The target is a bacterial mannose-1-phosphate guanylyltransferase 1.

Target sequence: MGEREVEIRVEKPWGHERIWANTDRYVGKLLVIETGKRLSLQYHRIKDETILVLRGVLRLELEDDSGALVAHELGPGEHRRIPTGRRHRFSAIERAELVEVSTPELDDVVRIEDDFGREGTSNP

Starting minibinder sequence: SEEAFRRVAAEAKAEVEKQISLYAKNSKLSDGDKKKFAAKLRGLFEKFKGLGDLRDLQEFLRLLRSN

Modelled complex:
């Protein structure tokens, strides 16, 4: 039996997330987004992340080089980097399970729009 | 330290209650959904407070503020 990392789970208005790796240099999280729910439209000031869909169907809105939000539909095995500063939103077309790997800034989020009234952000 | 733990616990409690309050204001959610969310989030807070590990509680607080 190998040594376990600290596993912290938090309920969210859209589902839940669980951290499975947390070091000074990187973080690994699992997000479970319930069908028809979506996260905030948001960006990160420092955090750089990549998501990989494990199950379900995710709609990813992601700001392109021109500043336009472009929608992408991601299924199992598909992945996409979300560079620092790009506006993005995750929506579950079907209950989605995704892995997020990122730089270590856990609470680096600026919320622009939120279905749950959380605008105004949790800035570091 | 014990002081640091109490400070972070108070901060995490406040964040939990803030998020419960915001969720409860959503007019599209049933009273049952609101109660379930509140119970789950408060339960998680009490679990991490009860474990007594400052790092776990800090990580819980940071995840509360994430996504």
């Amino acid at each position: 039996m190998g040594e376990r990392e600290v596993e912290i789970r938090v309920e969210k208005p859209w589902g839940h997330e669980r951290i499975w790796a947390n070091t000074d240099r990187y973080v690994g999280k699992l997000l479970v987004i319930e069908t028809g729910k979506r996260l905030s439209l948001q960006y990160h000031r420092i955090k750089d992340e990549t998501i990989l869909v494990l199950r379900g169907v995710l709609r990813l809105e992601l700001e392109d080089d021109s500043g336009a939000l472009v929608a992408h539909e991601l299924g199992p095995g598909e992945h996409r980097r979300i560079p620092t500063g790009r506006r993005h939103r995750f929506s579950a077309i079907e209950r989605a399970e995704l892995v997020e790997v990122s730089t270590p800034e856990l609470d680096d989020v600026v919320r622009i729009e939120d279905d749950f009234g959380r605008e105004g952000t949790s800035n570091p | 330290s014990e002081e640091a733990f109490r400070r972070v616990a108070a901060e995490a409690k406040a964040e939990v209650e803030k998020q419960i309050s915001l969720y409860a204001k959503n007019s599209k959610l049933s009273d049952g959904d609101k109660k379930k969310f509140a119970a789950k989030l408060r339960g998680l807070f009490e679990k991490f407070k009860g474990l007594g590990d400052l790092r776990d509680l800090q990580e819980f607080l940071r995840l509360l503020r994430s996504n």

All structures and binding effects here are model predictions, and experiments might show otherwise.

L44N replaces a leucine in the binder's second helix that rests against target Val10 and Glu11. Compared with the starting design, it produces tighter predicted binding and becomes the incumbent. Asn44 hydrogen-bonds to the backbone of Glu11, which suggests that this target strand offers a polar partner that leucine cannot use.

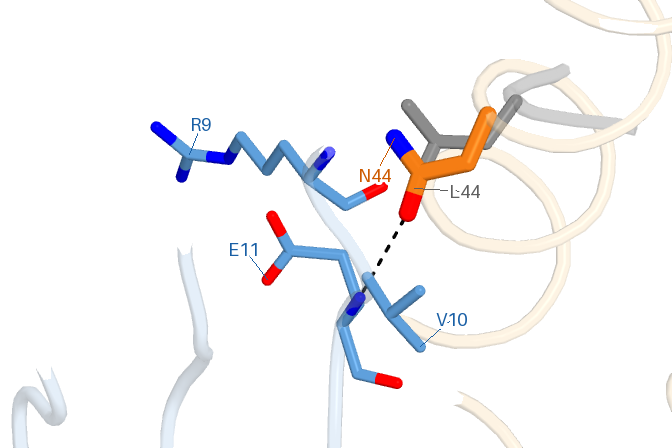
L44N beside target Arg9, Val10 and Glu11, with the old side chain gray, the new one orange and target residues blue. Each close-up shows one of several predicted models, with close polar atoms joined by dashes; some don't hold up in repeat predictions, and the text doesn't count them.

F60M removes a ring in the binder's third helix that lies on target Ile8 and Val10. Under this variant, interaction is predicted to be disfavoured, and Phe60 stays. Methionine only grazes those residues, and binder Asn44 shifts its hydrogen bond to the backbone of target Arg9. A flexible chain probably covers this hydrophobic patch less well than a ring.

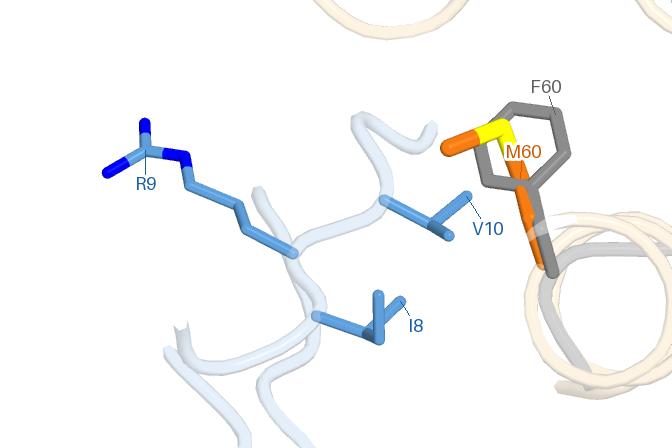
F60M with target Ile8, Arg9 and Val10.

E59T changes a binder glutamate that forms a salt bridge with target Arg4, touches Ile8 and Ile19, and hydrogen-bonds to Asn22. The mutation is worth a look because it improves modelled binding, and it is carried forward. Threonine gives up the salt bridge but keeps both isoleucine contacts and the hydrogen bond. A short, uncharged side chain may better suit this partly nonpolar site.

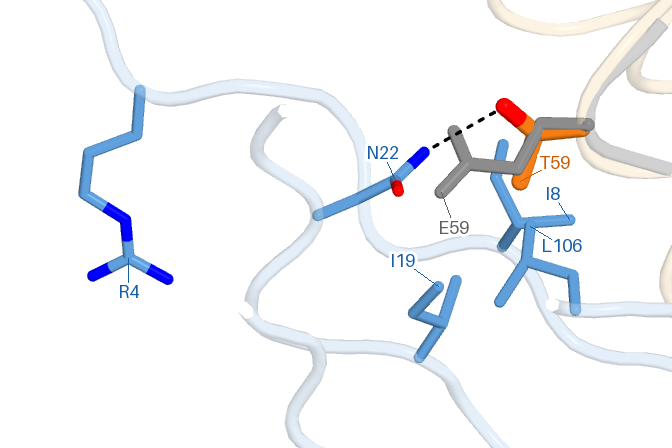
E59T among target Arg4, Ile8, Ile19, Asn22 and Leu106.

N44Y/N67I replaces two binder asparagines: Asn44, bonded to the target's Glu11 backbone, and the terminal Asn67, whose side chain bonds to target Glu17 and Gln42 and touches Leu39. I'd call the pair a heavy loser for predicted binding, and the incumbent stands. Tyr44 leans on target Arg9, while Ile67 meets target Trp14, Leu31 and Leu39. The new packing apparently cannot repay the lost hydrogen bonds, including two from binder Ser66, though neither mutation can be blamed alone.

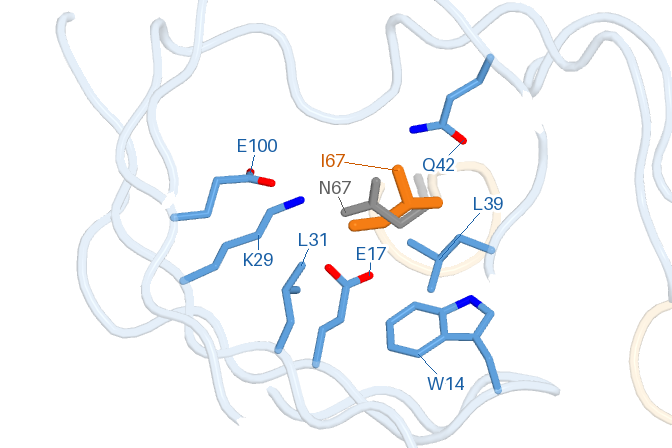
N67I among target Trp14, Glu17, Lys29, Leu31, Leu39, Gln42 and Glu100.

Y23F takes the hydroxyl from a tyrosine in the binder's first helix that contacts target Pro13 and Phe116. Against the incumbent, it gives looser predicted binding and is dropped. Phenylalanine retains only the Pro13 contact, so the hydroxyl may help the residue span the two target loops.

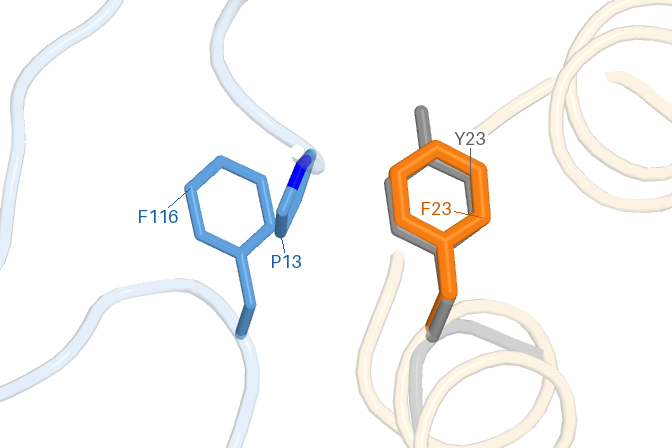
Y23F with target Pro13 and Phe116.

A39E puts a charge on the binder's second helix, where alanine has no lasting contact with the target. Interaction is expected to be essentially unaffected, and the mutation is not kept. Glutamate likewise finds no stable partner, presumably because the position lies outside the interface.

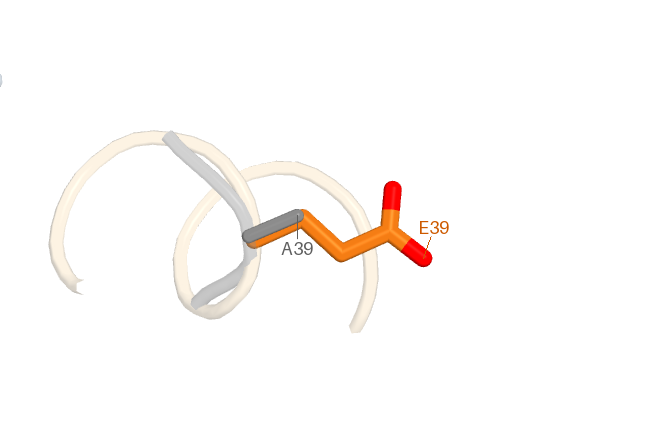
A39E, with no target residue near enough to be drawn.

L22Y/T59H changes binder Leu22, which brushes target Phe116, Gly117 and Thr121, and binder Thr59, which sits against target Ile8, Ile19 and Asn22. The variant merits attention because it severely impairs predicted binding, and it is set aside. The binder cannot be placed reliably on the target, so no new contacts explain the result. Crowding at position 59 is one possibility.

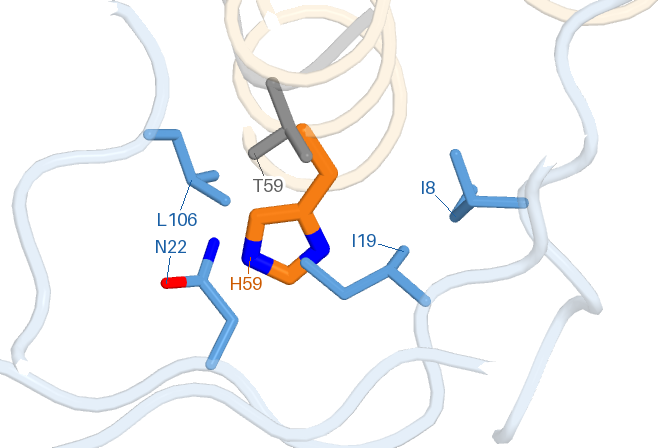
T59H with target Ile8, Ile19, Asn22 and Leu106.

F60I/L64D alters two binder residues that cover target Val10, with Phe60 also reaching Ile8 and the Leu64 backbone bonding to target Lys12. I'd call it a loser by a wide margin for computed binding, and both original residues remain. The modelled arrangement is too uncertain to read. Placing a carboxylate against a hydrophobic patch while shrinking its neighbour would plausibly be costly, but the two effects are not separated.

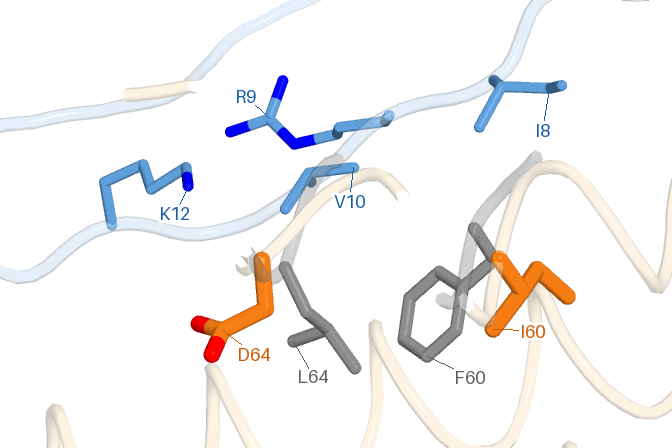
F60I/L64D with target Ile8, Arg9, Val10 and Lys12.

L22K/K40R exchanges binder Leu22, at the fringe of the target's Phe116 loop, and binder Lys40, which lies against target Glu11. The pair produces weaker predicted binding than the incumbent and is discarded. Lys22 only skims the loop, Arg40 still meets Glu11, and binder Leu29 gains contact with target Phe116. These small changes do not account for the loss.

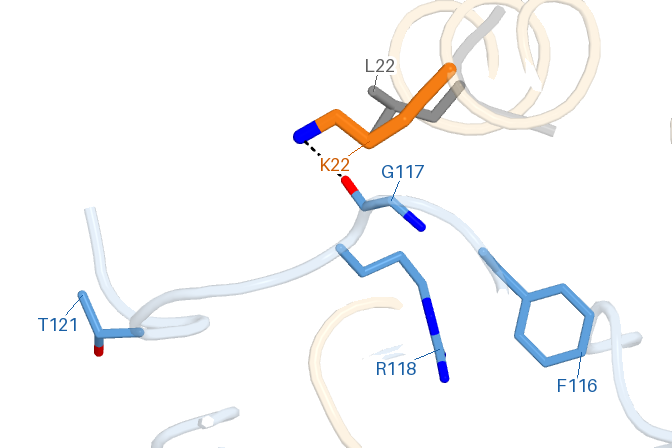
L22K near target Phe116, Gly117, Arg118 and Thr121.

D33E lengthens an aspartate in the binder's second helix that has no regular target partner. Under this variant, modelled interaction is about the same, and Asp33 stays. Glutamate just reaches target Lys37, probably too marginally for the opposite charges to matter.

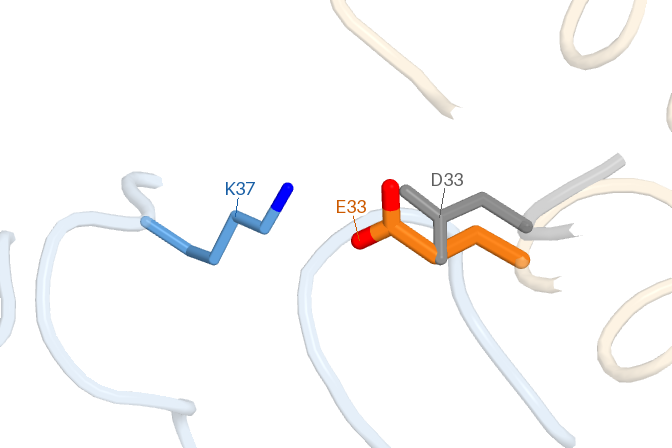
D33E near target Lys37.

L29F/F48V changes binder Leu29, a loop residue that grazes target Lys37, and binder Phe48, which covers target Val6 and Ile8 from the second helix. It is worth examining because it greatly improves predicted binding, and both mutations enter the incumbent. Phe29 settles against target Phe116, which binder Tyr23 releases. Val48 keeps the Ile8 contact, and binder Asn44 adds packing against target Arg9 and Val10. The gain may come from the aromatic pairing, from a smaller residue letting the helix sit closer, or from both.

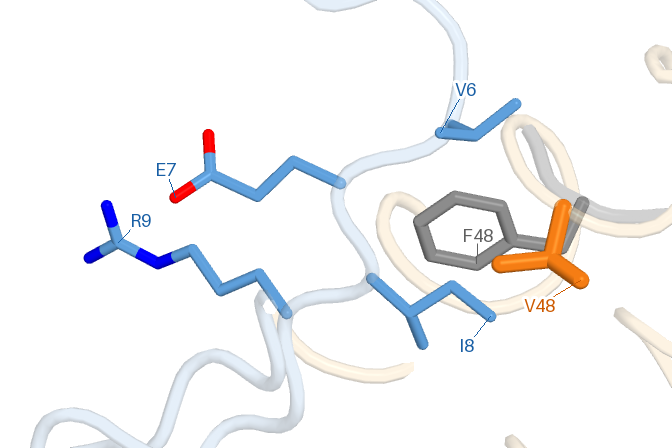
F48V beside target Val6, Glu7, Ile8 and Arg9.

F37L/L63F changes binder Phe37, which spans target Glu11, Lys12 and Pro13, and binder Leu63, nestled among target Ile8, Val10, Ile19 and Lys29. I'd judge it a major loser for predicted binding, and it is not adopted. Leu37 no longer reaches Lys12, while Phe63 gains target Val27 but leaves Ile8 and Val10. Shape seems to matter beyond hydrophobicity at one or both sites.

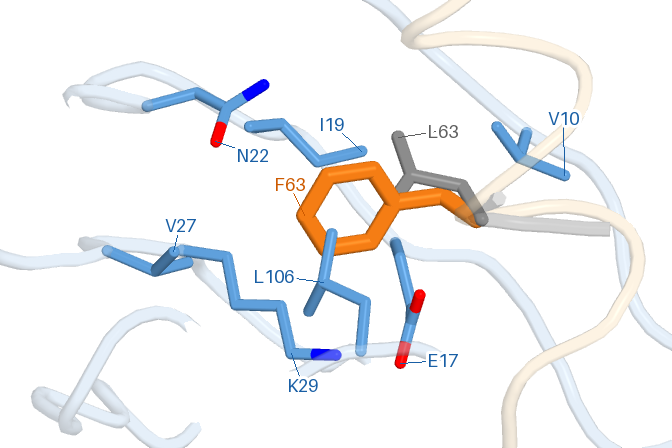
L63F among target Val10, Glu17, Ile19, Asn22, Val27, Lys29 and Leu106.

D56A trims an aspartate in the binder's third helix that touches target Ile8. Relative to the incumbent, it yields far looser computed binding, so Asp56 is retained. Alanine scarcely reaches Ile8, and two distant hydrogen bonds disappear, from binder Ser66 to target Lys29 and from the binder's Asn67 backbone to target Arg111. Aspartate may help position the helix and its tail, since the local contact alone hardly explains so large an effect.

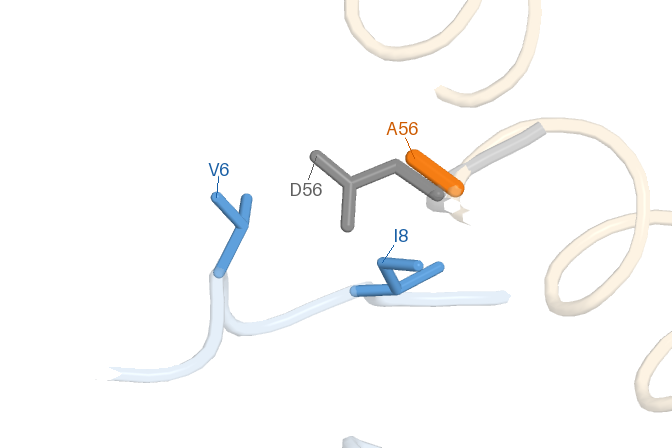
D56A with target Val6 and Ile8.

N26F/T59Y puts rings in place of binder Asn26, which hydrogen-bonds to the backbone of target Asp115, and binder Thr59, which bonds to target Asn22 beside Ile8 and Ile19. Interaction is predicted to be strongly disfavoured, and the incumbent holds. Phe26 rests on target Phe116 and Gly117, and Tyr59 on Ile8 and Asn22, but both hydrogen bonds are gone. Their loss or the added bulk could be responsible, at either position.

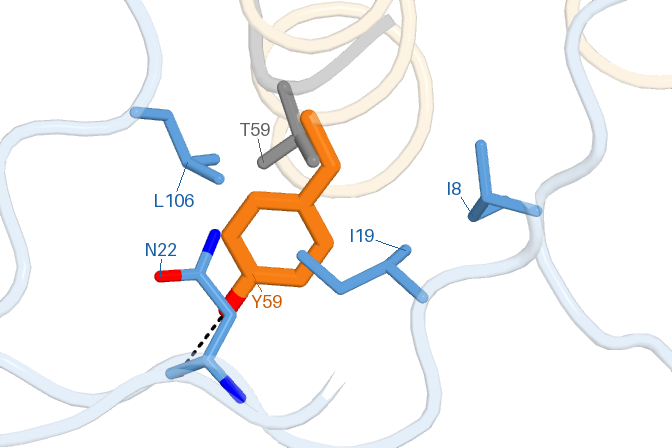
T59Y with target Ile8, Ile19, Asn22 and Leu106.

L22Y/L41F enlarges binder Leu22, lightly touching target Phe116 through Arg118, and binder Leu41, which contacts target Glu11. It is instructive because it hardly moves predicted binding, and it is not carried forward. Tyr22 bonds to the Phe116 backbone, and Phe41 spreads over target Glu11, Lys12 and Pro13. However, binder Phe37 loses Glu11 and Lys12, and binder Asn26 loses its bond to target Asp115, so gains and losses may cancel. Tolerance of Tyr22 here casts suspicion on T59H in the earlier pair, although the backgrounds differ.

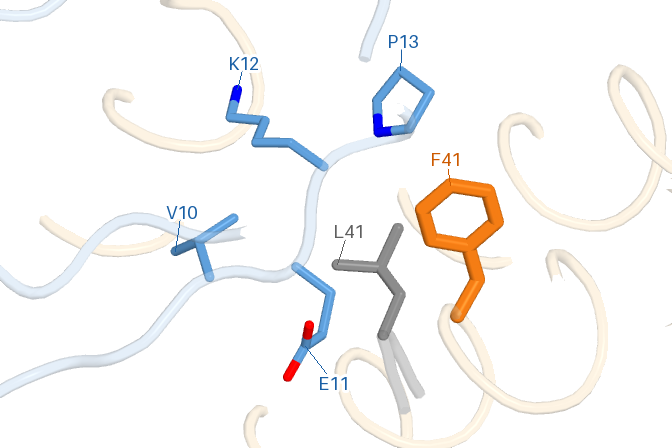
L41F beside target Val10, Glu11, Lys12 and Pro13.

F60Y adds a hydroxyl to the binder ring lying on target Ile8 and Val10. I'd call it a loser for modelled binding, and Phe60 remains. Tyrosine keeps both contacts, but elsewhere binder Tyr23 leaves target Pro13 and binder Phe29 leaves target Phe116. Accommodating a polar group at this patch may shift the binder as a whole.

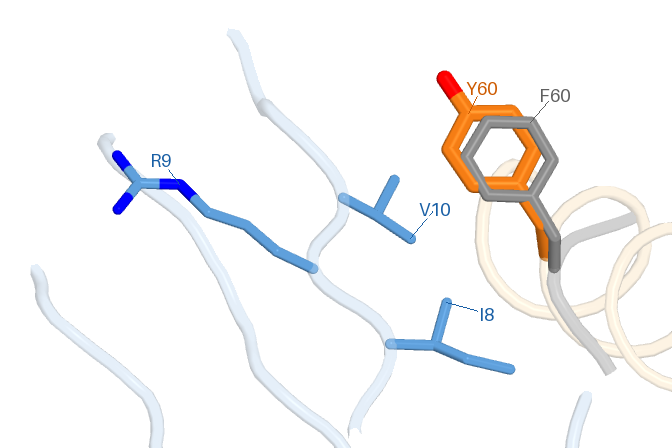
F60Y with target Ile8, Arg9 and Val10.

The best design of the series carries L29F/L44N/F48V/E59T. It is predicted to bind far better than the start, with a confidently modelled interface.

Final sequence: SEEAFRRVAAEAKAEVEKQISLYAKNSKFSDGDKKKFAAKLRGNFEKVKGLGDLRDLQTFLRLLRSN

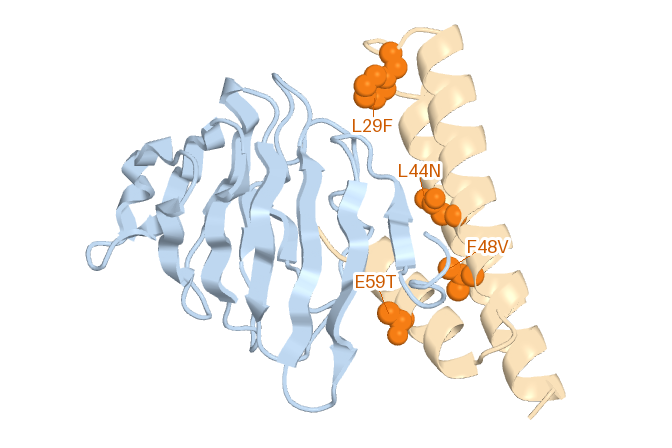
The final complex, with the target pale blue, the binder pale orange and the side chains of L29F/L44N/F48V/E59T as orange spheres.

The predictions favour a binder that covers the target's Ile8, Val10 and Ile19 with closely fitting nonpolar side chains. The binder's third helix supplies these as Phe60, Leu63 and Leu64, supported by Asp56 and a compact Thr59 that also bonds to target Asn22. On the second helix, Asn44 engages the backbone of target Glu11, while Phe37 covers target Glu11 through Pro13. An aromatic residue at binder position 29, facing target Phe116, and a small hydrophobic one at 48 are favoured as a pair. Binder Tyr23 rests on target Pro13, and the binder's Asn26, Ser66 and Asn67 provide hydrogen bonds worth preserving.

The predictions argue against methionine or tyrosine at binder position 60, alanine at 56 and phenylalanine at 23. With less certainty, because the mutations come in pairs, they also discourage rings at 59 or 63, a charge at 64, and trading hydrogen-bonding asparagines for bulky, less polar residues. Glutamate at the peripheral positions 33 and 39 makes little predicted difference.